Interviewer: What surface does the binder cover on this actinomycete protein of the polyketide cyclase / dehydrase and lipid transport family?

The target is MSELVASVEVAAPVGTTWLALTDWERQREWIPATTVRVASGNGRSVGSRLEAFTGVGGIGVTDTMEIVNWEPPVRCTVRHLGLLVRGTGTFHVQTKGPQRSVFVWAEEFTPPFGPVGKVGWMLARPAFTLALRRSLRAFARFAENYTVG

The starting minibinder is REYSEEELEEFLRKYGAEGEEEDLEEIKATLAFLFSLLKKYGEGNPLLAAIVKALIKFNLYVFFQ

Backbone model:
């Protein structure tokens, strides 16, 4: 089981950070080259499906996720439904005070193709980790300026 | 479950912005390894060379982002 974790402190209340996080269609504003849409359901309940496309010029990879846990304003867990990646992603938000919160993004998955995929992951993991840390810093700025409406 | 304050501080220390320097060093080590693979095995295996080149490009893209 392979693991990828990143975290960031956000200068915003937990409720604001949660709303920013779960505004799925604006995720492209803080994750490079990625768009997310609600593929089925309302995007705010167990059983809803999200589709993330990462790529350039229509060329890329698609990941379909199903929400399997929905605990606003603190936790959302998704299961990856793709053929290449199996596992879960957890989005956790927790207060550190009235105007402060922490966002933790954790992914647990099994690389495809057994040992070959595990080696491929090891060779890409530092880059994925750095990209995720940078994306979470961008998320903090996005959430700190998030307005409802 | 809710994390304790100690657990949150550990997450921020280990998985937050301070970890970027370690990631950059690991990317450098990974690139050195990938270039070595390309040099040693790339001429005899075009598929391996293509895969290794793609990994090199990905690591470089993130490193300089």
């Amino acid at each position: 089981m392979s693991e990828l974790v990143a975290s960031v402190e956000v200068a915003a209340p937990v409720g604001t950070t949660w709303l920013a996080l779960t505004d799925w269609e604006r995720q492209r504003e803080w994750i490079p080259a990625t768009t997310v849409r609600v593929a089925s359901g309302n995007g705010r309940s167990v059983g809803s499906r999200l589709e993330a496309f990462t790529g350039v010029g229509g060329i890329g990879v698609t990941d379909t996720m199903e929400i399997v846990n929905w605990e606003p304003p603190v936790r959302c867990t998704v299961r990856h439904l793709g053929l290449l990646v199996r596992g879960t992603g957890t989005f956790h938000v927790q207060t550190k005070g009235p105007q402060r919160s922490v966002f933790v993004w954790a992914e647990e998955f099994t690389p495809p193709f057994g040992p070959v995929g595990k080696v491929g992951w090891m060779l890409a993991r530092p880059a994925f980790t750095l990209a995720l840390r940078r994306s979470l810093r961008a998320f903090a700025r996005f959430a700190e300026n998030y307005t409802v409406g | 479950r809710e994390y304790s304050e100690e657990e949150l501080e550990e997450f921020l220390r280990k998985y937050g912005a301070e970890g970027e320097e370690e990631d950059l060093e690991e990317i450098k080590a990974t690139l050195a390894f990938l270039f070595s693979l390309l040099k040693k095995y790339g001429e005899g295996n075009p598929l391996l060379a293509a895969i290794v080149k793609a990994l090199i490009k990905f690591n470089l893209y993130v490193f300089f982002q």

Designer: It covers a stretch of strands and a helical face that is greasy from L123 to A131, with R133, R134 and R137 beyond. The binder's first helix lies on the strands, and its second and third meet the helical face. All structures and outcomes here are computed, with nothing measured experimentally.

Interviewer: What does R1→S/G19→W do to the binder?

Designer: Predicted affinity decreases sharply. R1 hydrogen-bonds to target R75, and G19, in helix 2, grazes target R133. The mutant has no reliable pose. Tryptophan may not fit where glycine sits, but the substitutions aren't separated.

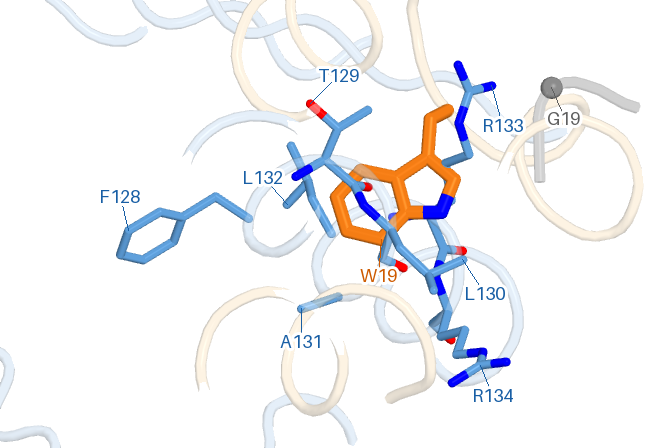
G19→W, overlaid on the parent's pose near target L130 and R133, with the old residue gray, the new orange and the target blue. The close-ups each come from a single predicted structure, whose polar contacts are dashed; the text follows the consensus of the predictions, so the two can differ.

Interviewer: And Y3→F/N59→L?

Designer: There is a large decrease in predicted affinity, and the pose changes. Y3, in the opening loop, packs on target H92 and hydrogen-bonds to Q94; phenylalanine holds neither. In helix 3, leucine touches target A127 and L130 but cannot make N59's hydrogen bond to the L123 backbone.

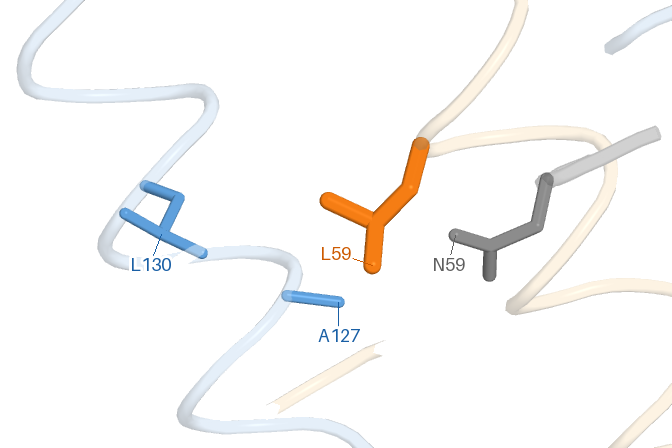
N59→L by target A127 and L130, with the parent overlaid on the new pose.

Interviewer: What about F58→M?

Designer: Predicted affinity decreases. From helix 3, the ring covers target A124, A127 and F128. Methionine misses A127, which suggests this patch suits a broad, flat side chain.

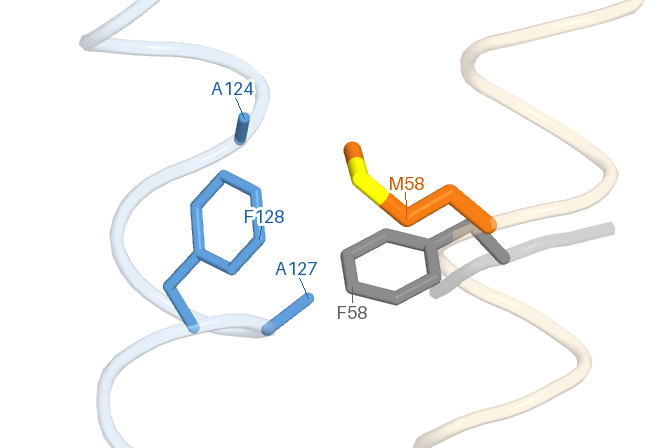
F58→M beside target A124, A127 and F128.

Interviewer: How does E9→L fare?

Designer: It decreases predicted affinity. This helix 1 glutamate forms a salt bridge with target K96, which uncharged leucine only brushes. The lost charge pairing is the likely cost.

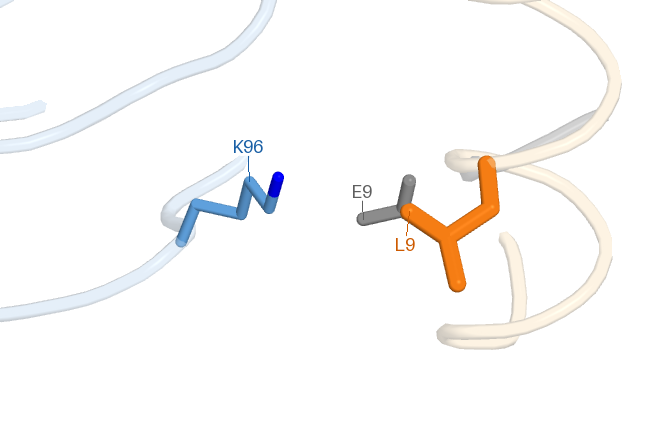
E9→L beside target K96.

Interviewer: And F11→L/L47→I?

Designer: Predicted affinity increases, so this becomes the parent. Position 11, in helix 1, keeps its backbone hydrogen bond to target S7 but stops packing on V104. Position 47, in helix 3, makes no lasting target contact either way. The contacts don't explain the gain.

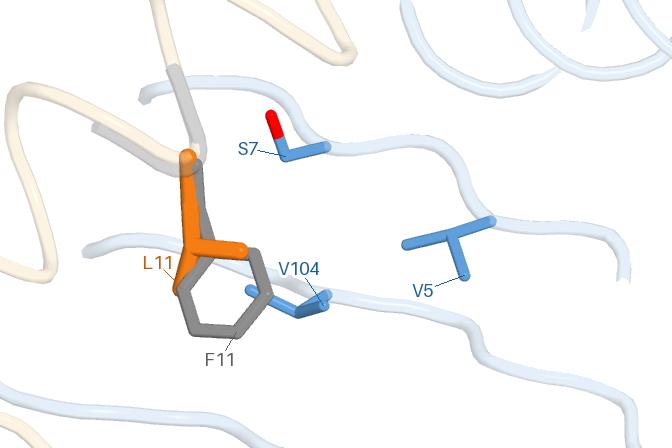
F11→L near target V5, S7 and V104.

Interviewer: What happens with L55→Q/F58→I?

Designer: The mutant's predicted affinity decreases. In helix 3, position 55 trades packing on target L123 for a hydrogen bond to the G120 backbone, and isoleucine reaches only F128. Binder N59 also loses its bond to L123. The new polar contact apparently cannot repay those losses.

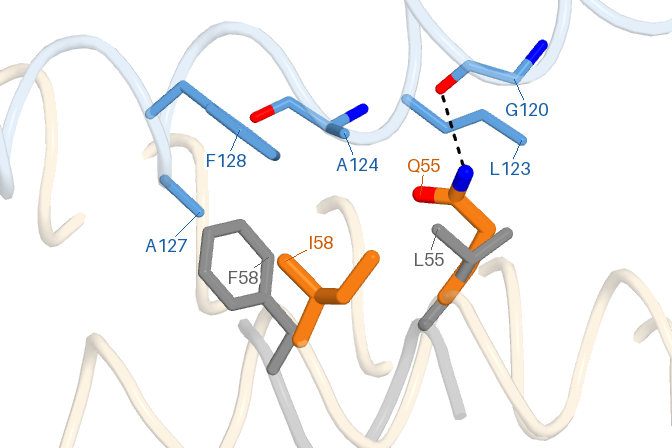
L55→Q/F58→I near target G120, L123 and F128.

Interviewer: And L8→A/E9→A?

Designer: Predicted affinity decreases steeply. L8 packs on target Q94 and V102, whereas alanine hardly reaches the strands. The salt bridge to target K96 goes, as does binder K14's hydrogen bond to R133. Short side chains probably leave helix 1 poorly anchored.

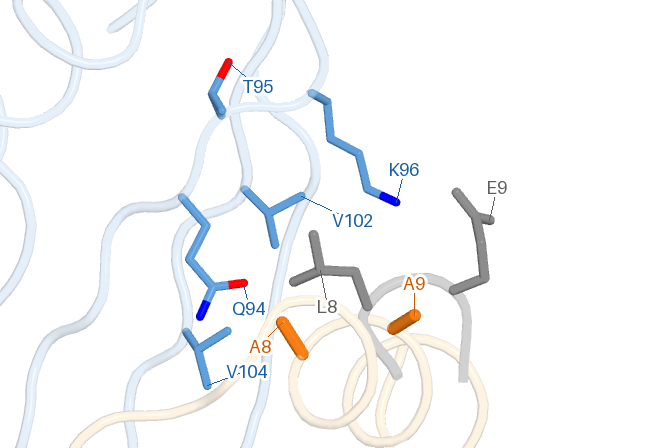
L8→A/E9→A near target Q94, K96 and V102.

Interviewer: What of E2→D?

Designer: It brings a decrease in predicted affinity. The loop glutamate only skims target R75 and Q94, while aspartate keeps the charge and packs on Q94. Nothing in those contacts accounts for the drop.

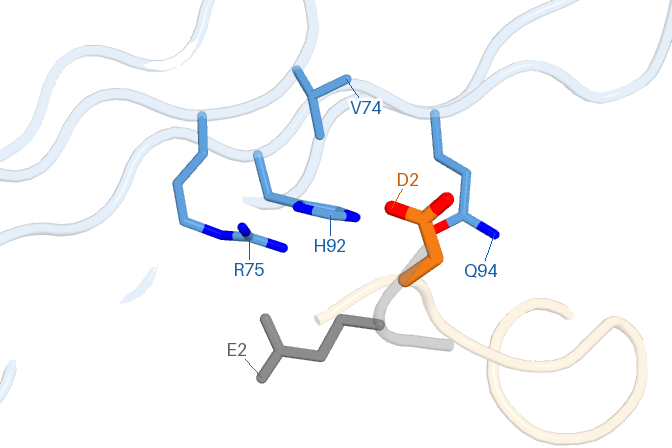
E2→D near target R75 and Q94.

Interviewer: And K14→W?

Designer: Predicted affinity decreases. This helix 1 position bonds to target R133 through its backbone with either side chain. Binder L11 and A17 gain contacts with V104 and R137, but Y15 loses its hydrogen bond to R133, perhaps because the bulky ring shifts its neighbors.

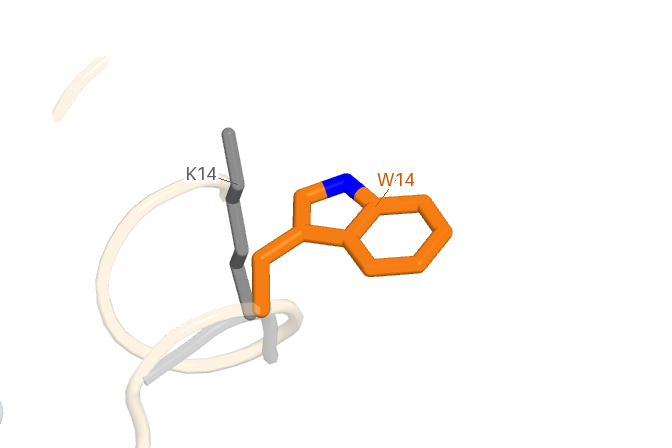
K14→W, with no target residue near enough to draw.

Interviewer: How about L11→Y/E20→W?

Designer: The decrease in predicted affinity is large. Tyrosine adds packing on target V5 and V104, and binder A17 gains contacts too. But E20, in helix 2, forms salt bridges with target R134 and R137, which tryptophan cannot, and binder Y15 loses its bond to R133. Extra packing seems a poor exchange here.

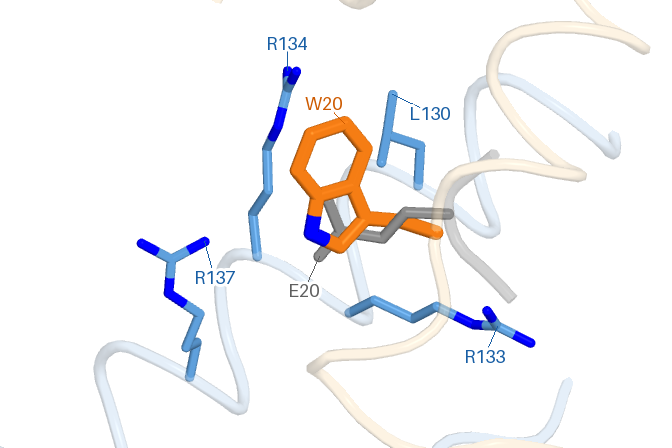
E20→W near target L130, R133, R134 and R137.

Interviewer: And L8→E/E26→L?

Designer: Predicted affinity decreases greatly. Position 8 still touches target Q94 and V102, and position 26, in helix 2, still touches P126. Unchanged partners explain little, though putting a charge against valine may be costly.

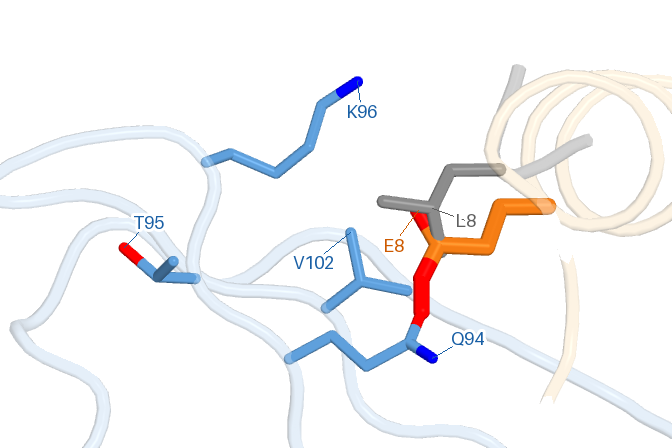
L8→E near target Q94 and V102.

Interviewer: What does A17→P do?

Designer: It increases predicted affinity and is carried forward. At the start of helix 2, alanine grazes target R137; proline grazes both R137 and S7, and binder G16 gains a backbone hydrogen bond to S7. Proline suits helix starts and may stiffen this turn helpfully.

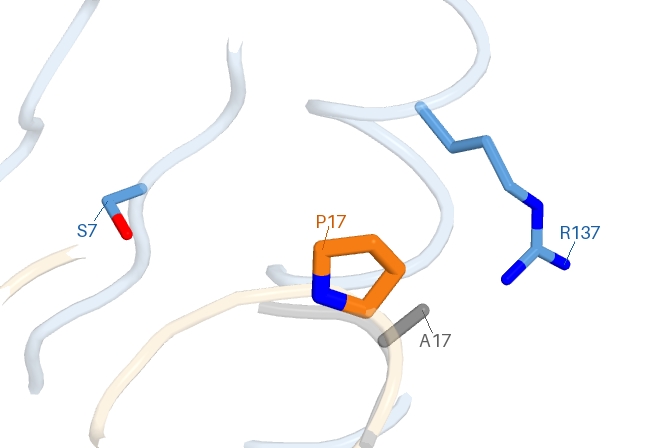
A17→P near target S7 and R137.

Interviewer: And L12→N/Q65→Y?

Designer: Predicted affinity decreases markedly. L12 rests on target S7, V8, E9 and V102, while the smaller, polar asparagine just brushes S7. Binder L8, E9 and L11 lose their holds on Q94, K96 and S7. New packing, including the terminal tyrosine on target P32, apparently cannot offset a loosened helix 1.

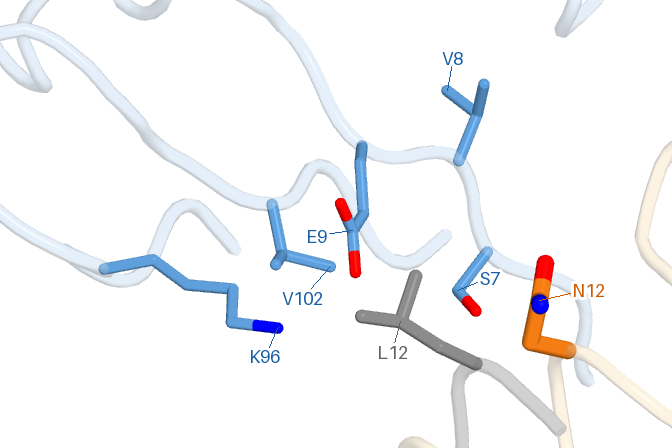
L12→N near target S7, V8, E9 and V102.

Interviewer: What about V62→P?

Designer: Here predicted affinity decreases. Valine packs on target A127, L130 and A131, and its backbone bonds to R134. Proline loses A131, and binder L55 leaves L123, although D23 gains a bond to L130. Proline this late in helix 3 may distort it.

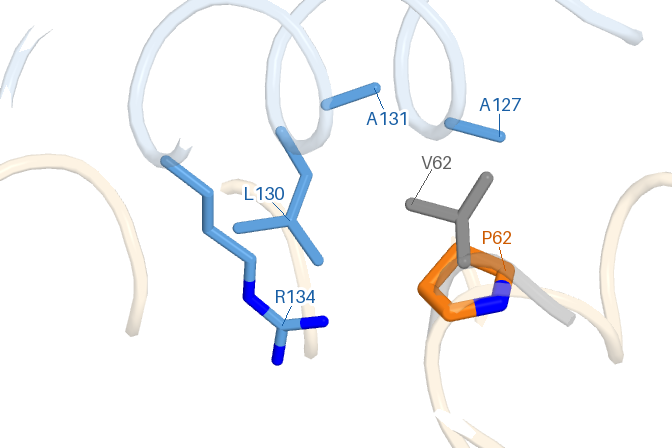
V62→P near target A127, L130, A131 and R134.

Interviewer: And R1→V?

Designer: Predicted affinity is about the same, and the parent stays. The hydrogen bond to target R75 disappears and valine only skims Q94, so that bond looks dispensable. This hints that G19→W was the trouble in the earlier pair, though serine might behave differently.

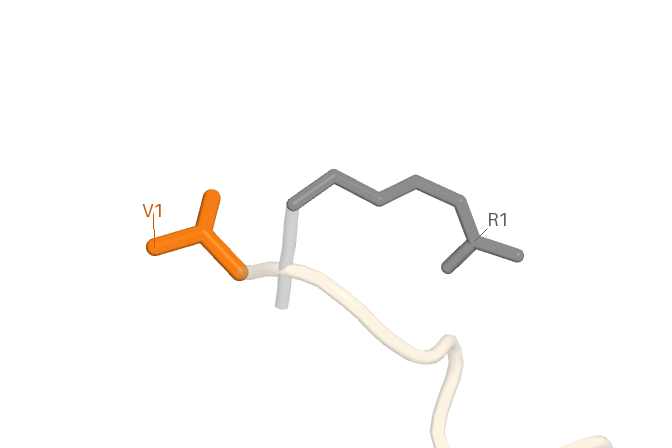
R1→V, with the parent overlaid on the new pose and no target residue near enough to draw.

Interviewer: How does L24→E/S36→E fare?

Designer: Predicted affinity increases, making this the parent. Both sit in helix 2. Position 24 keeps its packing on target L130 and takes over the R134 salt bridge from binder E20, which now packs on R133. Binder Q65 settles on target P32. Position 36 has no stable target contact before or after. Another acid near the arginines plausibly helps, but neither substitution appears alone.

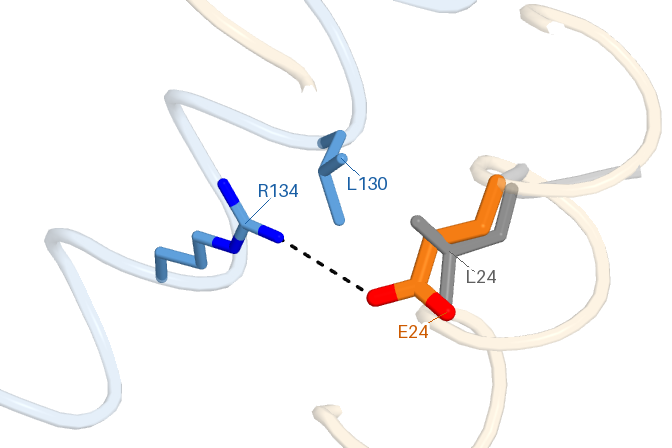
L24→E beside target L130 and R134.

Interviewer: And E9→L/F33→R?

Designer: Predicted affinity decreases heavily. The salt bridge to target K96 goes again, and arginine gives up F33's packing from helix 2 on target L123. Binder P17 and E24 also slip off R137 and L130. E9→L alone cost less in an earlier parent, so a charge by this greasy patch probably adds harm.

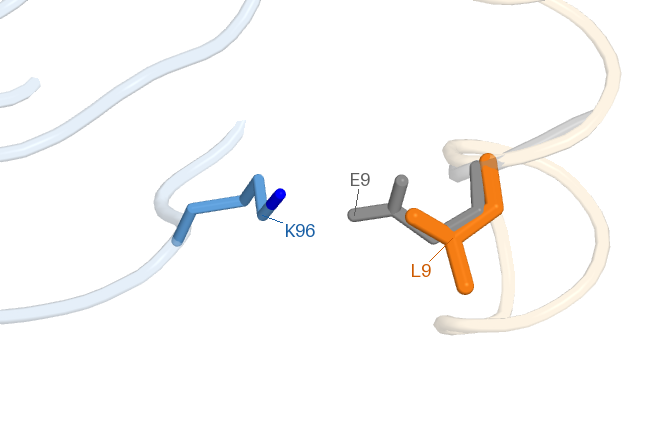
E9→L near target K96.

Interviewer: What about Y15→R/F58→M?

Designer: A large decrease in predicted affinity follows. At the end of helix 1, arginine keeps tyrosine's packing on target V5 and A6 and its backbone pairing with S7, but loses the bond to R133, perhaps through charge repulsion. Methionine again misses target A127, while binder Q65 gains a bond to R134. F58→M alone cost less earlier, suggesting both contribute.

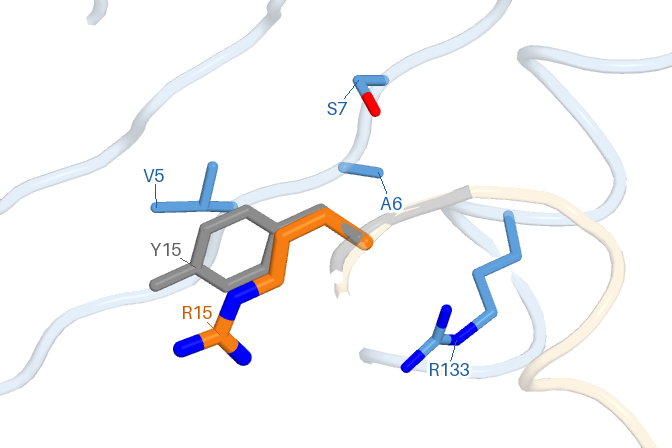
Y15→R near target V5, A6, S7 and R133.

Interviewer: Which design comes out best overall?

Designer: The one carrying F11→L/A17→P/L24→E/S36→E/L47→I. Its predicted affinity is far above the start's, and its modelled interface is confident.

Its sequence is REYSEEELEELLRKYGPEGEEEDEEEIKATLAFLFELLKKYGEGNPILAAIVKALIKFNLYVFFQ

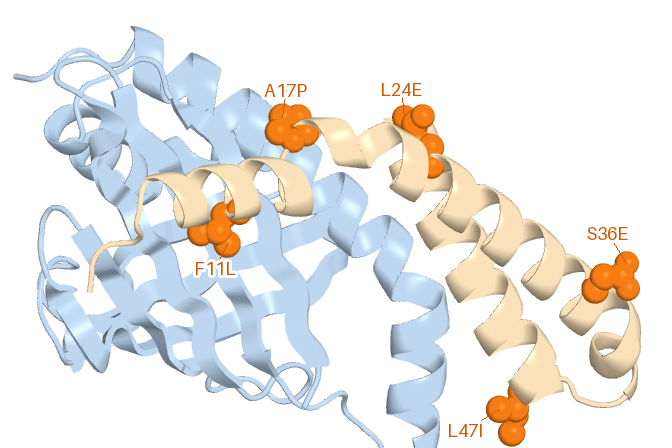
The final complex, with the target pale blue, the binder pale orange and changed side chains as orange spheres.

Interviewer: So what does this target want from a binder?

Designer: On the strands, the predictions favor leucines at binder positions 8 and 12, glutamate at 9 facing target K96, and tyrosines at 3 and 15. On the greasy helical face, they favor binder F33, L55, F58 and V62, with N59 bonding to the target backbone. By the target's arginines they favor acids at 20 and 24, with proline at 17 starting that helix. Several of these preferences rest on paired substitutions and are less certain.

They disfavor shrinking the hydrophobic anchors or making them polar, removing salt bridges, tryptophan at 14 and probably 19, aspartate at 2, and proline at 62.